# A nanobody against a muconolactone isomerase domain

A methionine lies on a helix of this bacterial muconolactone isomerase domain-containing protein, close to a strand whose backbone is open to hydrogen bonding. The helix and strand form the site for a 125-residue nanobody. All structures and binding effects described here are computed, with none measured.

Target: MQLMIVGEHELGRWKEIREKVSRIFNQPPPGVRILHRYATLNGNLTFAIIEAEREEEVAKLMTELSAMSRYTVYPIYEVGEREQAEVVKEESFDSMHGPI

Starting nanobody: EVQLLESGGGLVQPGGSLRLSCAASGRLFSILPVGWFRQAPGKGREFVATISWDGSSTYYGDSVKGRFTISRDNSKNTAYLQMNSLRAEDTAVYYCAATRIYGRELRPEEDYNYWGQGTQVTVSS

Predicted structure:
């Protein structure tokens, strides 16, 4: 399952904790992969996209992070171009078979 | 998403006990913090208790501490509120709530994302 973790940080807080938070993400729980990590330029929000095999390991990660700031977890899915590409492919393919 | 349904409310005499249940459906309940709130007639919603995802941390409102116990069984997707030594002032609609937020002391109702419809508890002679 894919999840987004959003950290909310008071002014100046992210600068204080970012190294500790990075160490946590560099040693994730078993079955958790860190796909991407971002921070807003002023550090008031941080985002992590993760993959996890088990919900329990996500909760352990969230609990550890929560010692430093307020963190929220969201289940997510990738919004891709698959549906649009399939429609375009079908139309283009049929059009190409017309007589010359 | 998560849907919550309370049960176990009813009429009880002062000094009695009730156990409320909060059955959940949907993803991720087993990893979300859970809280209980109550609303007496003519009053705002009051924080009662909260429990961490694994049950390792619990917090109680001052008016219920020592009398109420929050617990959970993640294998059944259920949270519980054991209410002992009930008093007339415990009369209220009790709400189960859950949140996607992890942090210290999730007391404000604004921190909770999912809510049940409530179950009535009436303490009366």
């Amino acid at each position: 399952m894919q999840l987004m973790i959003v950290g909310e940080h008071e002014l100046g807080r992210w600068k204080e904790i970012r190294e500790k938070v990075s160490r946590i993400f560099n040693q994730p729980p078993p079955g958790v992969r860190i796909l991407h990590r971002y921070a807003t330029l002023n550090g008031n929000l941080t985002f992590a996209i993760i993959e996890a095999e088990r919900e329990e390991e996500v909760a352990k990660l969230m609990t550890e992070l929560s010692a430093m700031s307020r963190y929220t977890v969201y289940p997510i899915y990738e919004v891709g171009e698959r549906e649009q590409a399939e429609v375009v492919k079908e139309e283009s393919f049929d059009s190409m078979h017309g007589p010359i | 998403e998560v849907q919550l349904l309370e049960s176990g409310g009813g009429l009880v005499q002062p000094g009695g006990s009730l156990r409320l249940s909060c059955a959940a459906s949907g993803r991720l309940f087993s990893i979300l913090p859970v809280g209980w709130f109550r609303q007496a007639p003519g009053k705002g919603r009051e924080f009662v208790a909260t429990i961490s995802w694994d049950g390792s941390s619990t917090y109680y409102g001052d008016s219920v501490k020592g009398r109420f116990t929050i617990s959970r069984d993640n294998s059944k997707n259920t949270a519980y509120l054991q209410m002992n030594s009930l008093r007339a002032e415990d009369t209220a609609v009790y709400y189960c709530a859950a949140t996607r937020i992890y942090g210290r002391e999730l007391r404000p109702e604004e921190d909770y994302n999912y809510w049940g419809q409530g179950t009535q508890v009436t303490v009366s002679s």

Numbering runs sequentially along each chain, without an antibody scheme. The nanobody's CDR1 and CDR2 loops lie mainly against the helix, while CDR3 runs along the strand. Every swap is in the nanobody, and each mutant is built from and compared with the best design so far.

## CDR1 and CDR2 on the helix

W53L, in CDR2, is expected to hurt. The tryptophan covers the target's E56, A59 and K60 and hydrogen-bonds to T63, whereas leucine reaches only A59. Binder Y102 gains packing on the target's Y71 and V73, but this apparently cannot replace the broad ring.

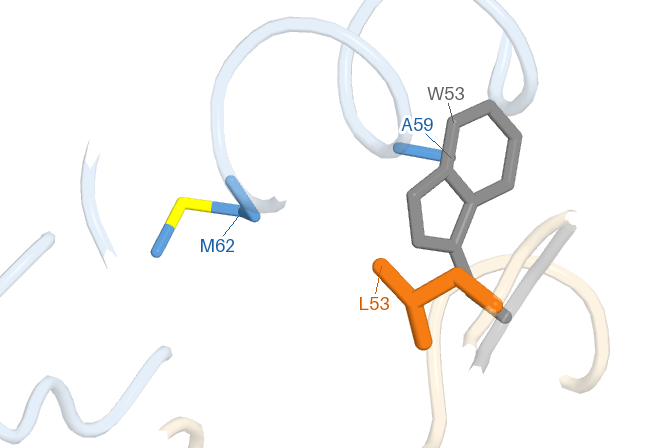
W53L beside target A59 and M62, with the old side chain in gray, the new in orange and the target's residues in blue. The close-ups each come from a single predicted structure, whose polar contacts are dashed; the text counts only contacts that most of the models share.

I31L, in CDR1, is also expected to hurt. Leucine keeps isoleucine's contacts with the target's E55 and A59 and adds V58, so lost contacts are not the explanation. Isoleucine's branching near the backbone may suit the loop better.

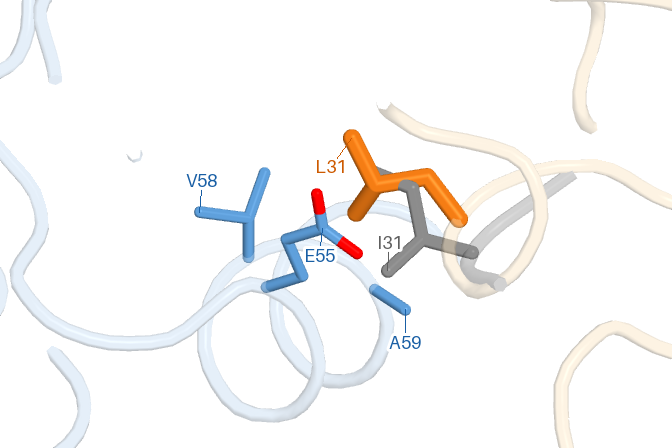
I31L with target E55, V58 and A59.

## CDR3 on the strand, and the flanking loops

Together, W53L, R100T and D111E are expected to hurt badly, and the mutant has no reliable placement on the target. The swaps disturb the tryptophan on the helix, R100 against target V73 and Y74, and D111's salt bridge to target R70. Their shares of the loss cannot be separated.

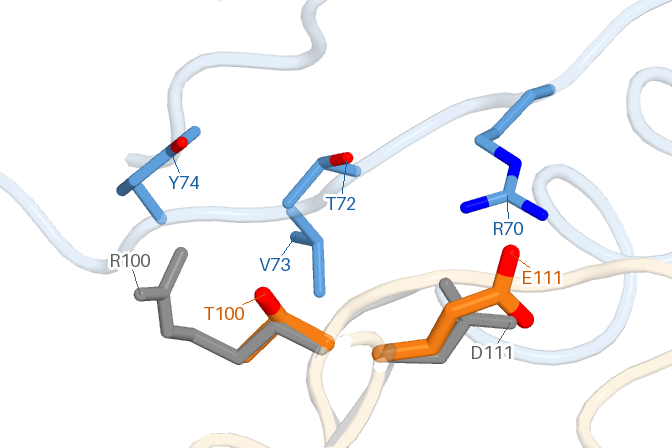
R100T and D111E near target R70, T72, V73 and Y74.

R100Y alone is expected to hurt greatly. Tyrosine keeps the backbone hydrogen bond and packing with target V73, and touches P75 instead of Y74. So small a change in contacts does not account for the loss; arginine's charge or shape may matter.

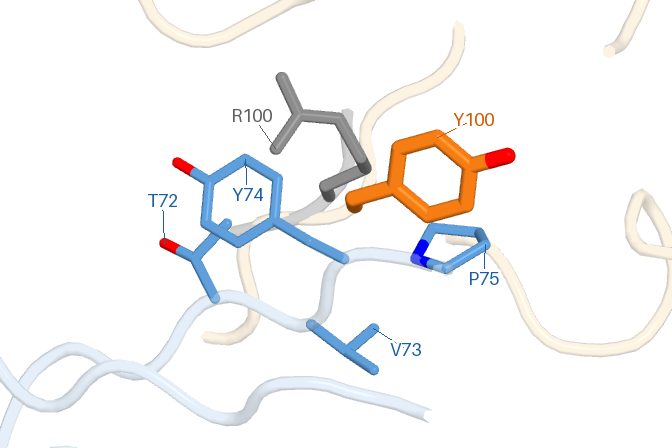
R100Y along target T72, V73, Y74 and P75.

In CDR1, L28Y is expected to hurt. Like leucine, tyrosine rests on the target's E55 and P75, and it adds packing on M1 and a hydrogen bond to E55 involving the backbone. The extra contacts bring no predicted benefit, for reasons the structure leaves unclear.

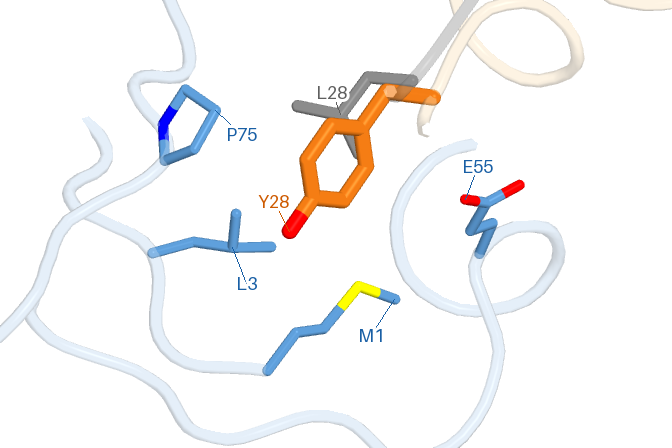
L28Y among target M1, L3, E55 and P75.

The mutant combining R100Y, Y102F and R104G is expected to hurt, though less than R100Y alone. The nanobody shifts, bringing its L28 against target M1. F102 retains tyrosine's packing on target M62 and backbone bond to Y71, and adds V73, while position 104 has no stable contact before or after. Either added swap, or both, could be softening the loss.

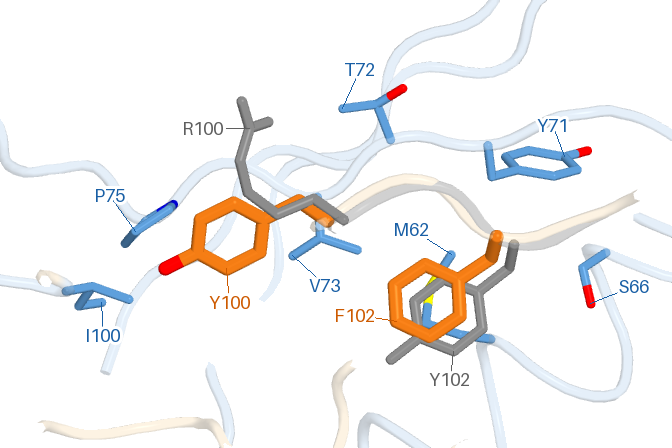
Y102F and R100Y with target M62, Y71, V73 and P75.

Y102R is expected to hurt severely. The tyrosine lies against target M62 while its backbone pairs with Y71, but with arginine the complex cannot be modelled with confidence. A flexible, charged side chain is probably a poor partner for the nonpolar methionine.

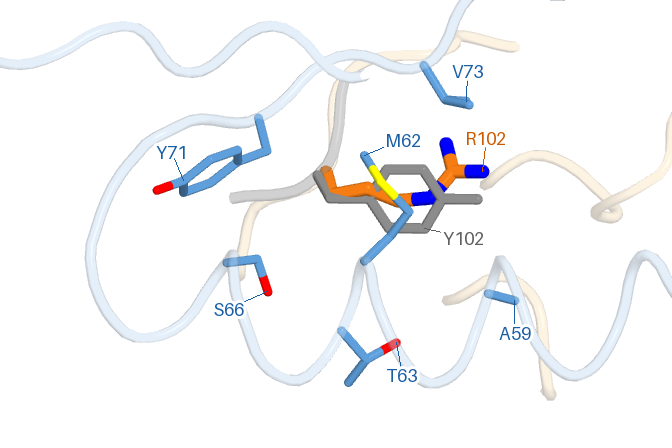
Y102R near target A59, M62, Y71 and V73.

With the opposite charge, Y102D is likewise expected to hurt greatly and leaves the binding position uncertain. Aspartate is short and costly to remove from water, so it is unlikely to replace a ring against target M62.

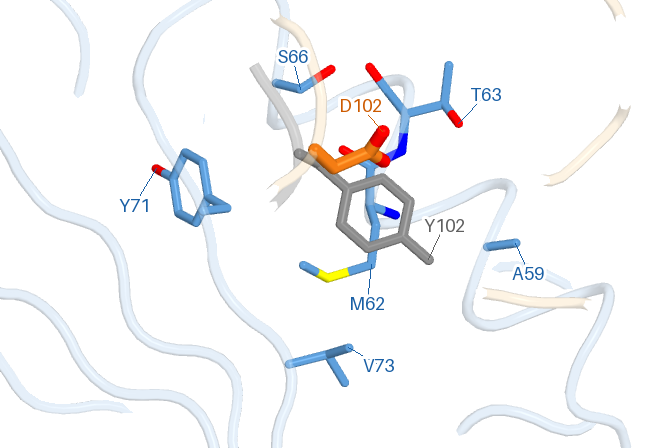
Y102D near target M62, T63, S66 and Y71.

L28K, W53R and Y102F together are expected to hurt badly, with no dependable arrangement of the two proteins. Although the target's E55 and E56 are acidic, the binder residues replaced at 28 and 53 meet them through packing, which positive charges may fail to reproduce. No single swap can be blamed.

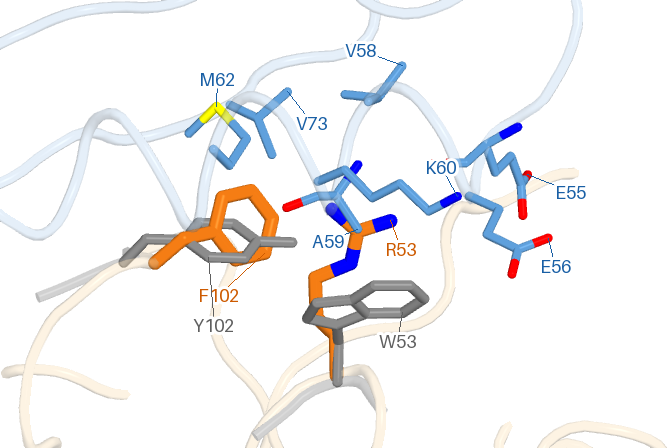
Y102F and W53R near target E56, A59, K60 and M62.

Y102I is expected to hurt sharply, again without a trustworthy pose. Isoleucine is nonpolar, so avoiding charge is not enough here. Taken with the arginine and aspartate mutants, this suggests that the surface at target M62 favors a flat aromatic ring.

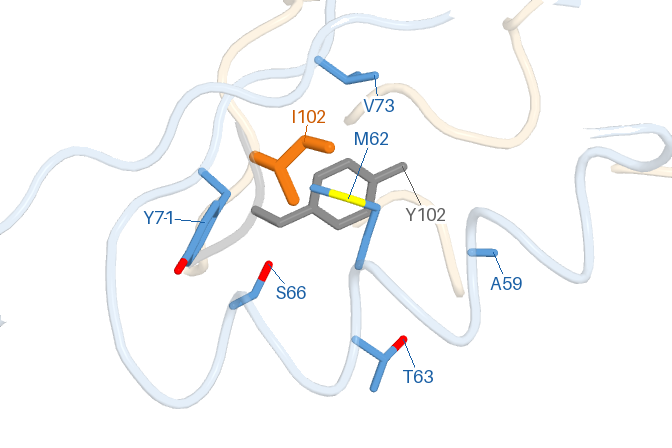
Y102I beside target A59, M62, Y71 and V73.

## CDR1 and CDR3 around the rim

L28G is expected to hurt. Glycine gives up target P75 and only grazes E55; elsewhere, binder R100 leaves target Y74 and binder Y102 gains V73. Since tyrosine also fares worse at 28, a medium-sized nonpolar side chain seems the best fit.

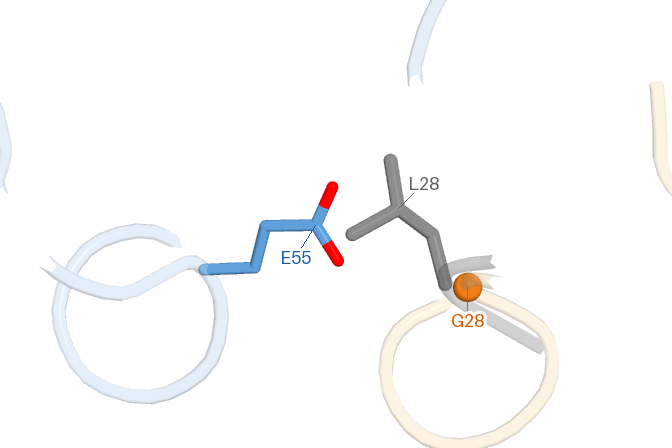
L28G next to target E55.

R100K keeps the positive charge, yet is expected to hurt greatly. Lysine merely brushes the target's T72, V73 and Y74, and the backbone bond to V73 disappears. Arginine's flat guanidinium group may help seat the loop in a way that neither lysine nor tyrosine can.

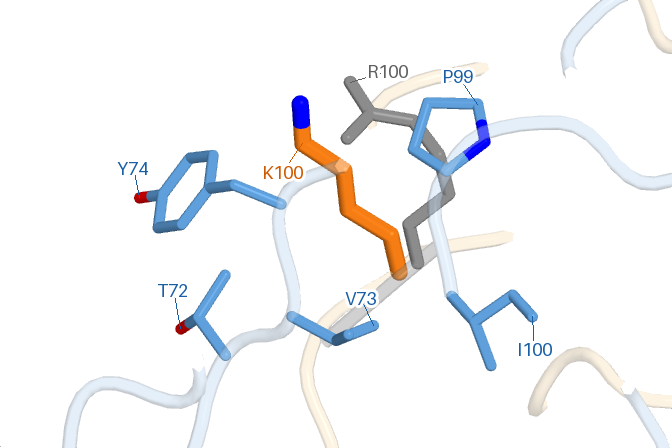
R100K along target T72, V73 and Y74.

I31F is expected to hurt. The ring keeps target E55 and A59 and adds E56, but the nanobody shifts, with its Y102 now touching target V73. As with leucine, an added contact does not pay, which again suggests a preference for isoleucine's shape.

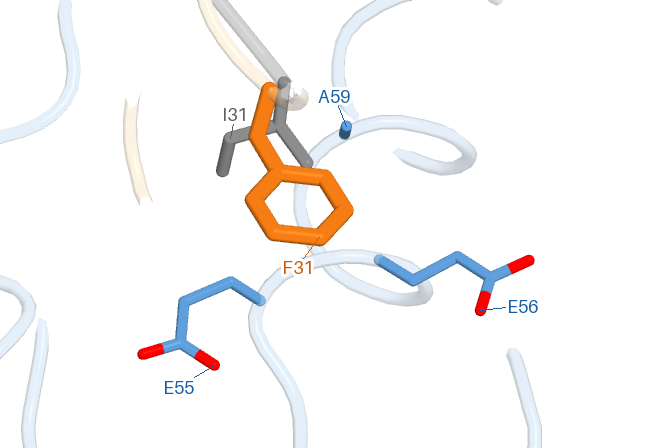
I31F against target E55, E56 and A59.

G103I, in CDR3, is expected to help, and this mutant becomes the best design so far. Glycine scarcely reaches target S66, whereas isoleucine packs against R70. Arginine has a nonpolar stem beneath its charged tip, and covering it plausibly adds useful surface. The gain comes even though binder R100 loses its packing on target Y74.

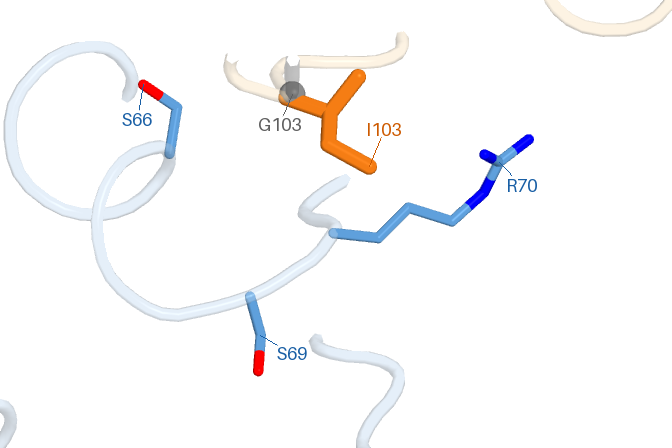
G103I with target S66, S69 and R70.

On this new background, I31V, Y102T and R104N are expected to hurt badly, and no convincing complex emerges. They shorten the residue lying on target E55, V58 and A59, remove the ring from M62, and replace an arginine that only skims S66 and A67. Earlier results make the lost ring a likely cause, though it is not isolated here.

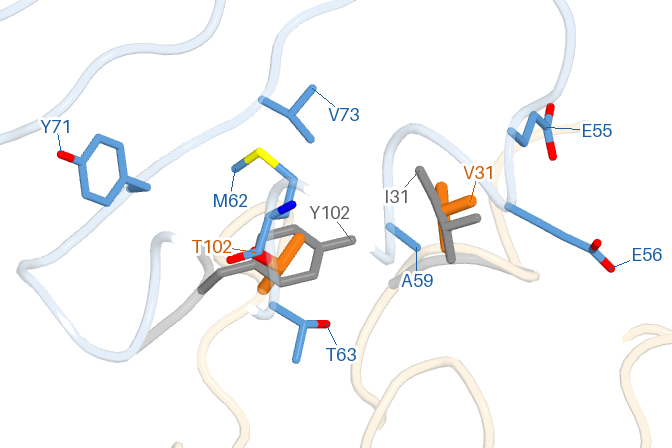
Y102T and I31V near target E55, A59, M62 and Y71.

R27Y, I101T and Y102F together are expected to help, and all are carried forward. Binder R27 hardly touches target M1, but Y27 packs on P75, which binder L28 relinquishes. T101 keeps isoleucine's packing on target R70 and trades packing on T72 for a hydrogen bond. F102 preserves the contacts with target M62 and Y71, suggesting that the hydroxyl is dispensable. The credit belongs to the combination.

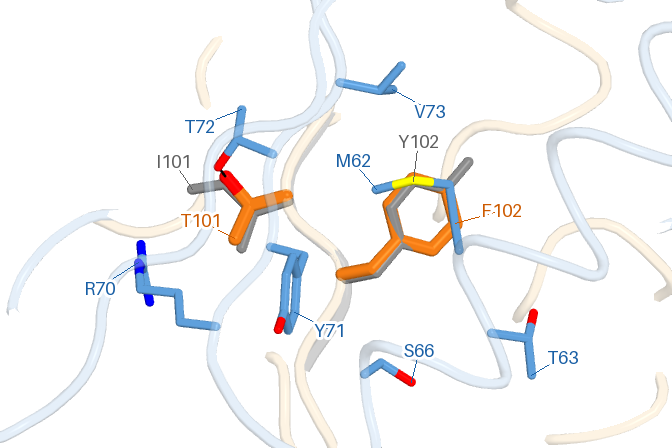
Y102F and I101T with target M62, R70, Y71 and T72.

W53K, I103Y and D111W are expected to hurt severely, leaving the nanobody's placement unresolved. The mutant removes the ring from target E56 and A59, enlarges the residue against R70, and eliminates the salt bridge to that arginine. Any of these could contribute.

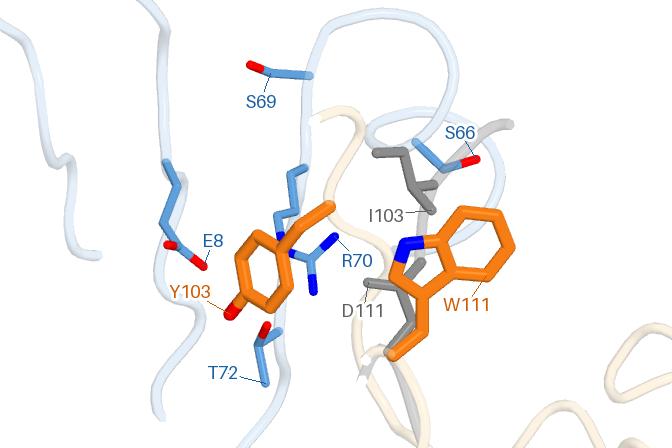
I103Y and D111W near target S66, S69, R70 and T72.

P108Y, in CDR3, is expected to help and is kept. Neither proline nor tyrosine makes a lasting contact with the target, so the interface does not explain the gain. An effect on the loop's conformation is one possibility.

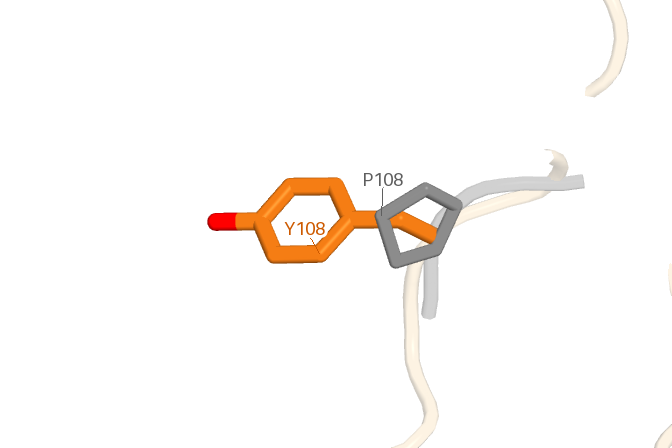
P108Y, with no target residue close enough to be drawn.

## The whole interface

The best design overall carries R27Y, I101T, Y102F, G103I and P108Y. It is predicted to bind far better than the starting nanobody, and its interface is modelled with confidence.

Final nanobody: EVQLLESGGGLVQPGGSLRLSCAASGYLFSILPVGWFRQAPGKGREFVATISWDGSSTYYGDSVKGRFTISRDNSKNTAYLQMNSLRAEDTAVYYCAATRTFIRELRYEEDYNYWGQGTQVTVSS

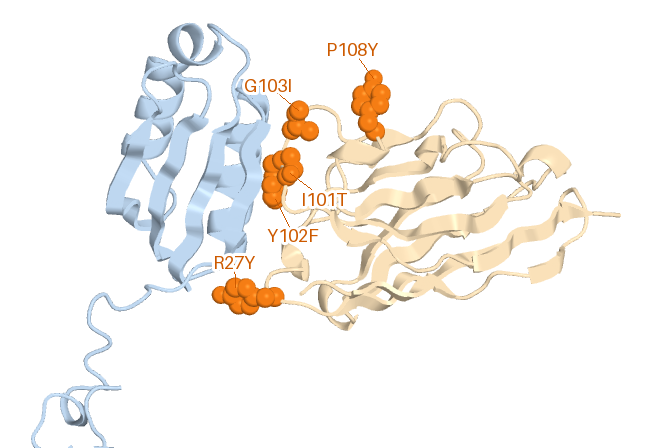
The final complex, with the target in pale blue, the binder in pale orange and side chains that differ from the start as orange spheres.

Along the target's strand, the predictions favor backbone pairing from binder positions 100 and 102 to V73 and Y71. Position 100 does best as arginine, and 102 as an aromatic ring against target M62. Around target R70, they favor isoleucine at 103, with T101 bonding to target T72 and D111 supplying a salt bridge, although neither of those two is tested alone.

On the target's helix, they favor tryptophan at 53 over E56 and A59, isoleucine at 31 against E55, V58 and A59, and leucine at 28 on E55, which also receives a hydrogen bond from binder S30. Binder Y27 covers target P75, and tyrosine is preferred to proline at 108, away from the target.

The predictions argue against charged or aliphatic residues at 102, lysine or tyrosine at 100, a smaller side chain at 53, and added bulk at 28 or 31. Mutants that put new positive charges near the helix's glutamates also fare poorly, though always alongside other swaps.